The target is an acyl dehydratase from Halobacteria.

Target sequence: MYEGRTFQDYEIGERFESEGRTVTEADIRMFVGATGSTHPAHVDHEYCADHPLVDGVVAHGTLTLAVTDGFLSDEVTTPAALALNYGHENVRYVEPVYPGDTLSAAMEIIETDQRSEEWGSLTLDVELANQDDDAVLTETQTVIVATSENESVRD

Starting minibinder sequence: SSGVRRLLRKAARKIREGADPSFIRMILAHAMRLAARRRDPEKGLADLEAMAEMLRELGPEYLPMVEDFIAVAREDGMEKALERLN

Here is the predicted structure of the unmutated complex.
């Protein structure tokens, strides 16, 4: 039997705010190692020195999406009895992220939809912001959550 | 803005190094775009004023482009200023 929040416990308008996480150059290097994403803006300080749009090595946009998903997991899916991340929509990378930037997420449930007796979906608006309260990523995320009638949750 | 502050420091370094003026103008134009797109327009204006102050000291030849942008942003808003930059 799995314990935690069930679909019925979530309401449209419910908000979640994460703790902060500082992005490091080590994070970027490990992401390169995991993904093979080696564009010189992420790995080559001399390339960045000659680039007019950045000042130093920058995080991948997709690294910042992964950080965002970790925050959503901490606030939404881990506390749920059973949950799966289902999708990300309309992802926009709105400001560059550098090593030393501290990121946090604000999330709000904008839709709930019971899909079956055992499962429902939550749709959340998500914004990742930096230490200056500037948005760096925006997206919409869908999570599937077990209902209280789910056989693995029901006692 | 972290992005604006970094580009201003970069511009200052390139001015002191005697880098090509067109490269410096590209850095400054991008910093102005970032400032103009900030969620809070007053913080964006503060970034632009900081840029102008740095240029009065280090690169007065670049000051007119920033002051013209600030003037349009104050009179007609950030979106109008961005249109003139593009």
């Amino acid at each position: 039997m799995y314990e935690g929040r069930t679909f019925q416990d979530y309401e449209i308008g419910e908000r979640f705010e994460s703790e902060g996480r500082t992005v490091t150059e080590a994070d970027i290097r490990m992401f390169v190692g995991a993904t093979g994403s080696t564009h010189p803006a992420h790995v080559d300080h001399e390339y960045c020195a000659d680039h007019p749009l950045v000042d130093g090595v920058v995080a991948h946009g997709t690294l910042t999406l992964a950080v965002t998903d970790g925050f959503l997991s901490d606030e939404v899916t881990t506390p749920a009895a059973l949950a799966l991340n289902y999708g990300h929509e309309n992802v926009r990378y709105v400001e560059p992220v550098y090593p030393g930037d501290t990121l946090s997420a604000a999330m709000e449930i904008i839709e709930t939809d019971q899909r079956s007796e055992e499962w429902g979906s939550l749709t959340l608006d998500v914004e990742l912001a930096n230490q200056d309260d500037d948005a760096v990523l925006t997206e919409t995320q869908t999570v599937i959550v077990a209902t209280s009638e789910n056989e693995s949750v029901r006692d | 803005s972290s992005g604006v502050r970094r580009l201003l420091r970069k511009a200052a370094r390139k001015i002191r190094e005697g880098a090509d003026p067109s490269f410096i103008r590209m850095i400054l134009a991008h910093a102005m775009r970032l400032a103009a797109r900030r969620r809070d327009p007053e913080k964006g204006l503060a970034d632009l004023e900081a840029m102008a102050e740095m240029l009065r000291e280090l690169g007065p030849e670049y000051l007119p482009m920033v002051e013209d942008f600030i003037a349009v942003a104050r009179e007609d808003g950030m979106e109008k200023a961005l249109e003139r930059l593009n």

Every structure and binding effect described here comes from computation, not from experiment.

Q: The binder's Ser2, in helix 1, hydrogen-bonds to the target's Asp101 and, through its backbone, to Asp132. Is the S2R swap affinity-enhancing, affinity-reducing or neutral?

A: Neutral, as predicted. Arg2 keeps the backbone bond and trades Asp101 for the target's Gly100 backbone and Gln131. Binder Ser1 shifts from target Glu95 to Asp132, while binder Arg5 loses a salt bridge and Arg6 a hydrogen bond. Gains and losses may cancel. The starting design remains the baseline, the best design so far, on which each step builds.

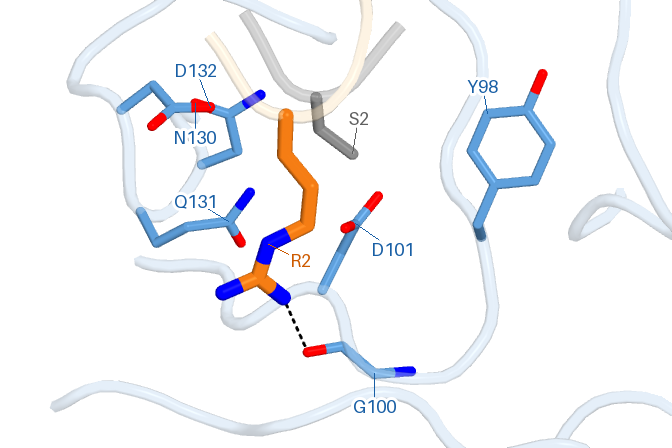
S2R, with the old side chain in gray, the new one in orange, and target residues including Gly100, Asp101, Gln131 and Asp132 in blue. Dashes in these pictures mark polar contacts in a single prediction; the discussion ignores those that don't recur across predictions.

Q: The binder's Ser22, in helix 2, makes no lasting contact with the target. Is S22D likely to hurt the interaction?

A: No, the predicted interaction stays about the same. Asp22 finds no partner either, which probably explains why the added charge matters little. The swap is not kept.

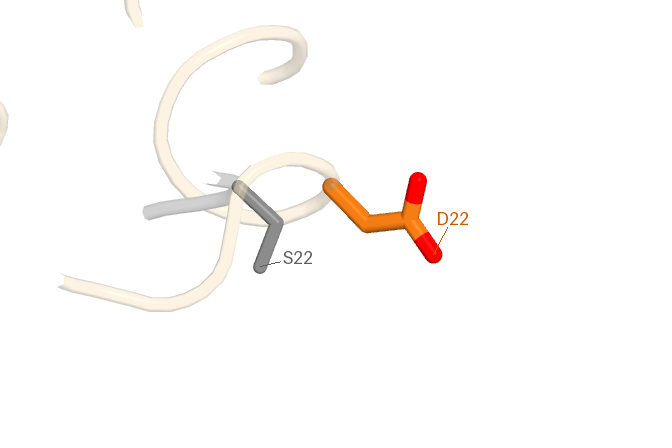
S22D, with no target residue near enough to be drawn.

Q: The binder's Lys10, in helix 1, hydrogen-bonds to the backbone of target Cys48, Ala49, His51 and Val54 and rests against Asp55. Its His30, in helix 2, lies against target Leu53. What's the verdict on K10R/H30E?

A: Strongly unfavourable, with much weaker predicted binding, so both swaps are dropped. No reliable bound arrangement emerges. Lysine's compact charged tip suits a cluster of backbone carbonyls that arginine's broad, flat group may not fit, but this step alone cannot separate the two swaps.

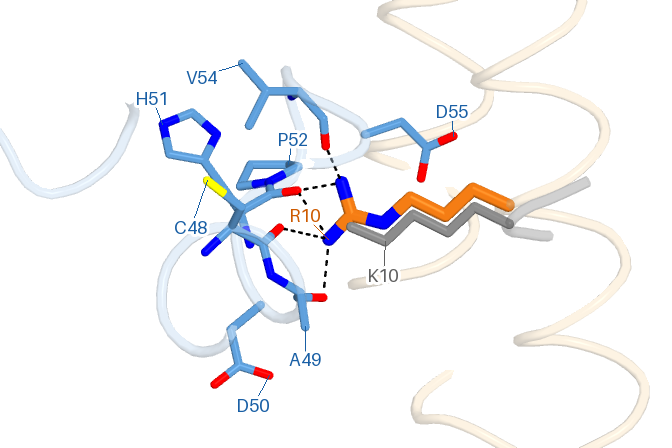
K10R beside the target stretch from Cys48 to Asp55.

Q: The binder's Lys14, in helix 1, only grazes target Ala49, while its loop residue Arg39 forms salt bridges with target Glu127 and Asp133. Is K14Y/R39Y a gain-of-affinity change?

A: No, it sharply reduces predicted affinity, and the baseline stands. The variant cannot be placed on the target with confidence. Losing positive charges near an acidic surface, or having to fit bulky rings, could be responsible, at either position or both.

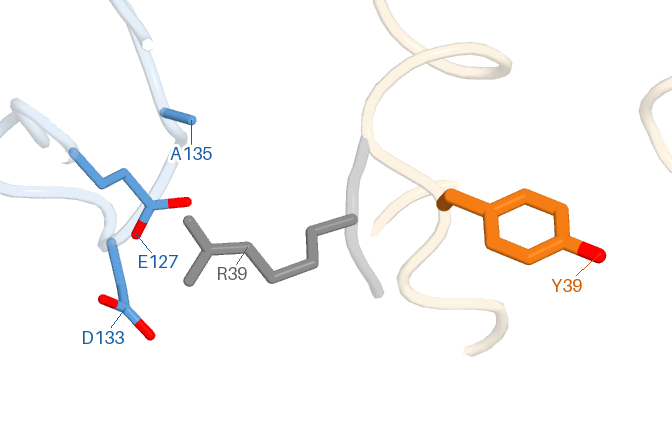
R39Y near target Glu127, Asp133 and Ala135, with the variant laid onto the earlier design's pose.

Q: The binder's Leu7, in helix 1, sits against target Val54. How should L7M be classified?

A: Affinity-enhancing, by prediction. Met7 touches the target's Leu53 and Asp55 as well as Val54. Its longer, unbranched side chain probably follows this partly hydrophobic loop more closely than leucine can. L7M joins the baseline.

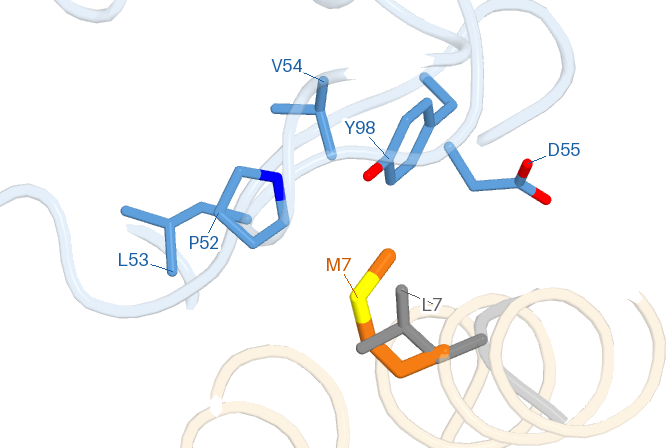
L7M with target Pro52, Leu53, Val54, Asp55 and Tyr98.

Q: The binder's Arg5, in helix 1, forms a salt bridge with target Asp132. Could you tell me whether R5K is likely to hurt?

A: No, binding is expected to stay much the same. The shorter Lys5 keeps the charge but has no persistent target contact, which suggests that this bridge contributes little. The baseline keeps Arg5.

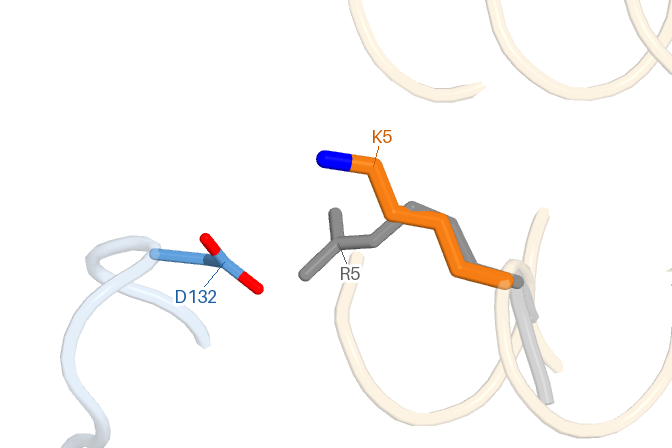
R5K beside target Asp132.

Q: In the current baseline, the binder's Lys14 hydrogen-bonds to the backbone of target Ala49. What's the verdict on K14Q?

A: Neutral, with predicted binding essentially unchanged. Gln14 only brushes Ala49, so neither that bond nor the charge here seems essential. The swap is set aside.

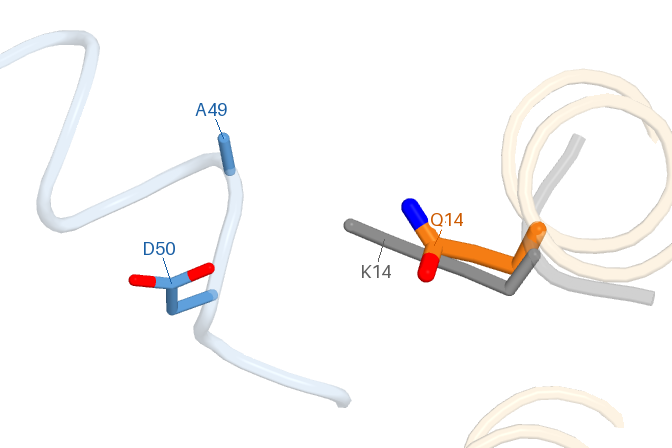
K14Q with target Ala49 and Asp50.

Q: In helix 2, the binder's Ile27 rests on target Pro52, and its His30 now both touches target Leu53 and hydrogen-bonds to that residue's backbone. Does I27V/H30V gain affinity?

A: No, it reduces predicted affinity and is not kept. Both valines maintain the packing, but Val30's side chain cannot make the hydrogen bond. Binder Met7 also loses touch with target Asp55, although binder Lys14 gains a salt bridge to target Asp50. A short, branched, nonpolar residue may fit position 30 poorly, but the pair leaves the cause open.

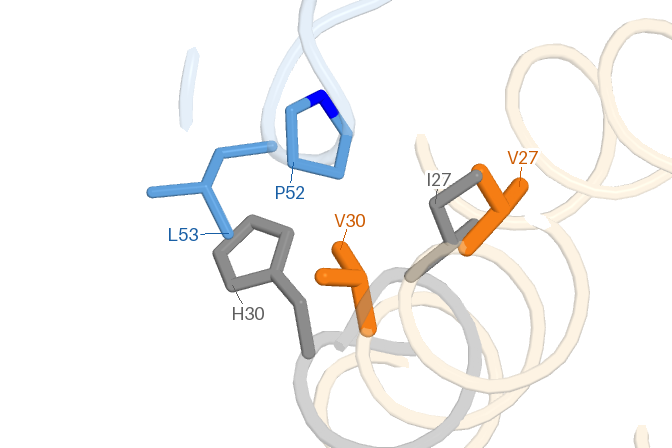
I27V/H30V with target Pro52 and Leu53.

Q: The binder's Arg39 pairs with target Glu127 and Asp133 and also leans on the latter. Is R39V affinity-enhancing, affinity-reducing or neutral?

A: Neutral in the prediction, so Arg39 stays. Val39 gives up the salt bridges and meets target Ala135. Other contacts rearrange: binder Ser2 leaves its partners for target Asp134, binder Arg6 gains a salt bridge to target Asp55, and binder Leu34 reaches target Pro96. These gains may offset the losses. Losing Arg39's bridges therefore seems insufficient to explain the K14Y/R39Y result.

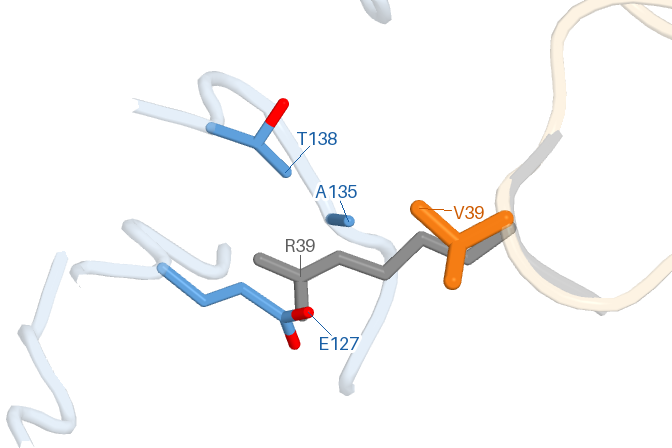
R39V with target Glu127, Ala135 and Thr138, the old binder laid onto the new pose.

Q: The binder's Arg13, in helix 1, forms a salt bridge with target Asp55, and its Met26, in helix 2, lies against target Pro52. Is R13D/M26L likely to hurt the interaction?

A: No, the modelled interaction is about as strong as before, and the baseline stands. Leu26 still covers Pro52, while Asp13 loses steady contact with the target. Binder Arg6 picks up a salt bridge to Asp55, which may cushion the charge reversal.

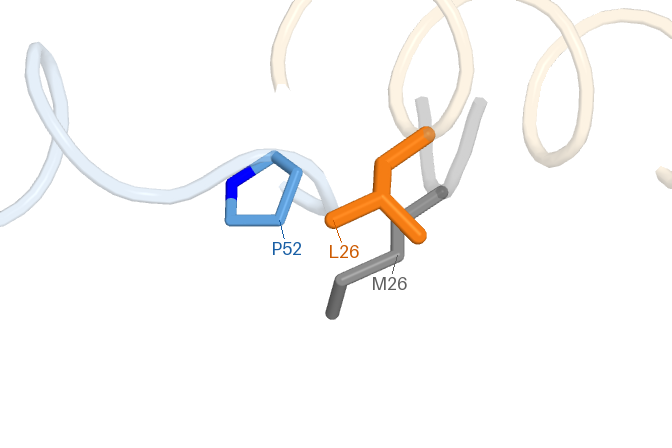
M26L beside target Pro52.

Q: With Met7 in the baseline, the binder's Ser2 still hydrogen-bonds to target Asp101 and Asp132. What's the verdict on S2R in this setting?

A: Favourable: predicted binding improves, and the swap is carried forward. As in the first step, Arg2 bonds to the target's Gly100 backbone, lies along Gln131 and keeps its backbone bond to Asp132. This time it also forms a salt bridge with Asp101, and binder Arg6 keeps its hydrogen bond. Those differences plausibly outweigh the loss of the binder's Arg5 bridge and of Met7's contact with target Asp55. The same swap can fare differently on a different baseline.

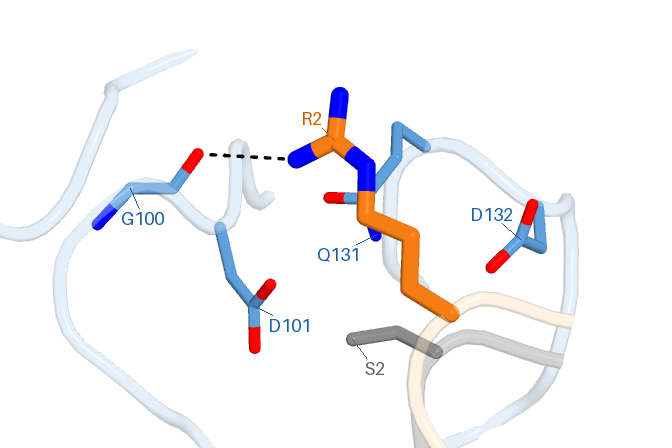
S2R with target Gly100, Asp101, Gln131 and Asp132.

Q: The binder's loop residue Arg38 lies against target Asp134 and forms a salt bridge with it. Is R38Y a gain-of-affinity swap?

A: No, computed affinity falls steeply, and Arg38 stays. Tyr38 still touches Asp134, but offers a hydrogen bond in place of the charge pair. Binder Arg2 also loses its hydrogen bonds to target Gly100 and Asp132. Arg38 may therefore help seat the binder in a way that supports contacts elsewhere.

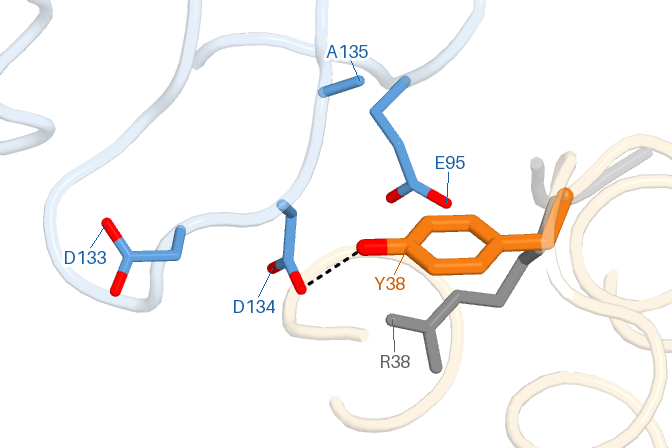
R38Y with target Glu95, Asp133, Asp134 and Ala135, the old binder laid onto the new pose.

Q: The binder's Arg6, in helix 1, hydrogen-bonds to the backbone of target Asp55 and lies against Asp55 and Tyr98, while its Arg38 pairs with target Asp134. How should R6Y/R38K be classified?

A: Strongly affinity-reducing, by prediction, and neither swap is kept. No trustworthy complex is available to inspect. A rigid tyrosine may fail to reproduce Arg6's contacts, and lysine may lack Arg38's reach despite keeping its charge. Either or both could cause the drop.

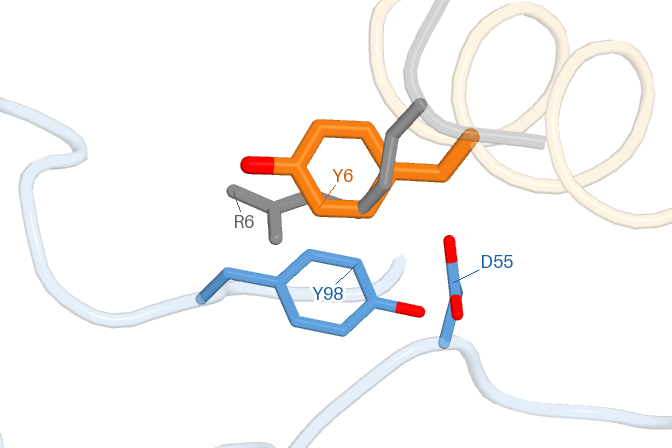
R6Y with target Asp55 and Tyr98.

Q: The binder's His30 touches target Leu53 and hydrogen-bonds to its backbone. Could you let me know whether H30E on its own is likely to hurt?

A: No, predicted binding stays about level, and the baseline is unchanged. Glu30 still touches Leu53 but loses the hydrogen bond, and binder Lys14 loses its bond to target Ala49. This tolerance points to K10R as the likelier problem in K10R/H30E, although the baseline has since changed. It also suggests that the missing hydrogen bond alone does not explain I27V/H30V.

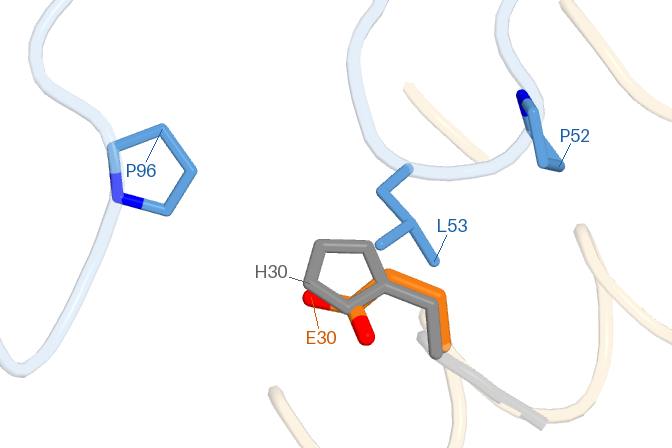
H30E with target Pro52, Leu53 and Pro96.

Q: The binder's Ile27 sits on target Pro52, and its His30 holds target Leu53 by packing and a bond to the backbone. What's the verdict on I27V/H30Q?

A: Favourable: modelled binding improves, and both swaps enter the baseline. Val27 and Gln30 make the same contacts as their predecessors, so the contacts do not explain the gain. The contrast with I27V/H30V, made on an earlier baseline, suggests that position 30 prefers a longer polar side chain to valine. Neither swap is tested alone, so the credit belongs to the pair.

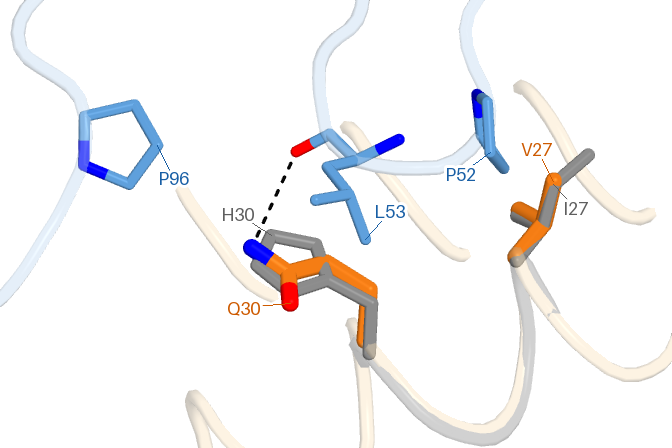
I27V/H30Q with target Pro52, Leu53 and Pro96.

Q: Which design comes out best overall?

A: The one carrying S2R/L7M/I27V/H30Q. It is predicted to bind far better than the starting design, and its interface is modelled with confidence.

Final sequence: SRGVRRMLRKAARKIREGADPSFIRMVLAQAMRLAARRRDPEKGLADLEAMAEMLRELGPEYLPMVEDFIAVAREDGMEKALERLN

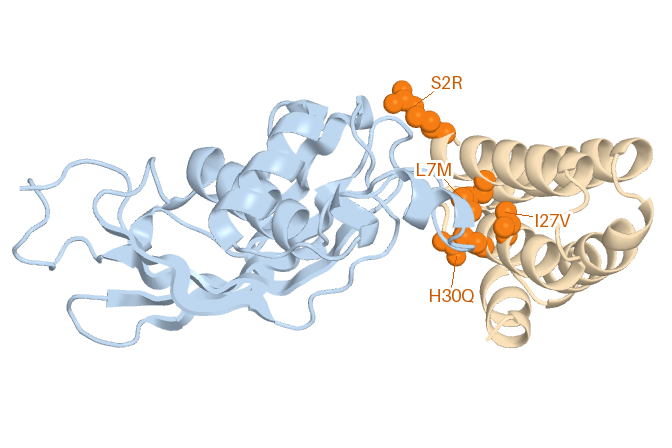
The whole final complex, with the target in pale blue, the binder in pale orange and the side chains that differ from the start as orange spheres.

Q: What does this target want from a binder?

A: The predictions favor hydrophobic packing on the target's Pro52, Leu53 and Val54, flanked by positive side chains that meet its acidic residues and backbone carbonyls. On the binder, that means a flexible methionine at position 7, nonpolar Phe23, Met26 and Val27 around target Pro52, and a longer polar residue at position 30, with glutamine alongside Val27 faring best.

Among the binder's charged residues, they favor Lys10 for the target backbone between Cys48 and Val54, Arg6 for target Asp55 and Tyr98, Arg38 for target Asp134, and Arg2 where it can pair with target Asp101. Binder positions 5, 13, 14 and 22 look more forgiving, and position 39 accepts valine.

The predictions argue against tyrosine at binder position 38 and probably against arginine at 10 and valine at 30. They also disfavor K14Y/R39Y and R6Y/R38K, both of which put aromatic rings in place of positive side chains facing this acidic surface.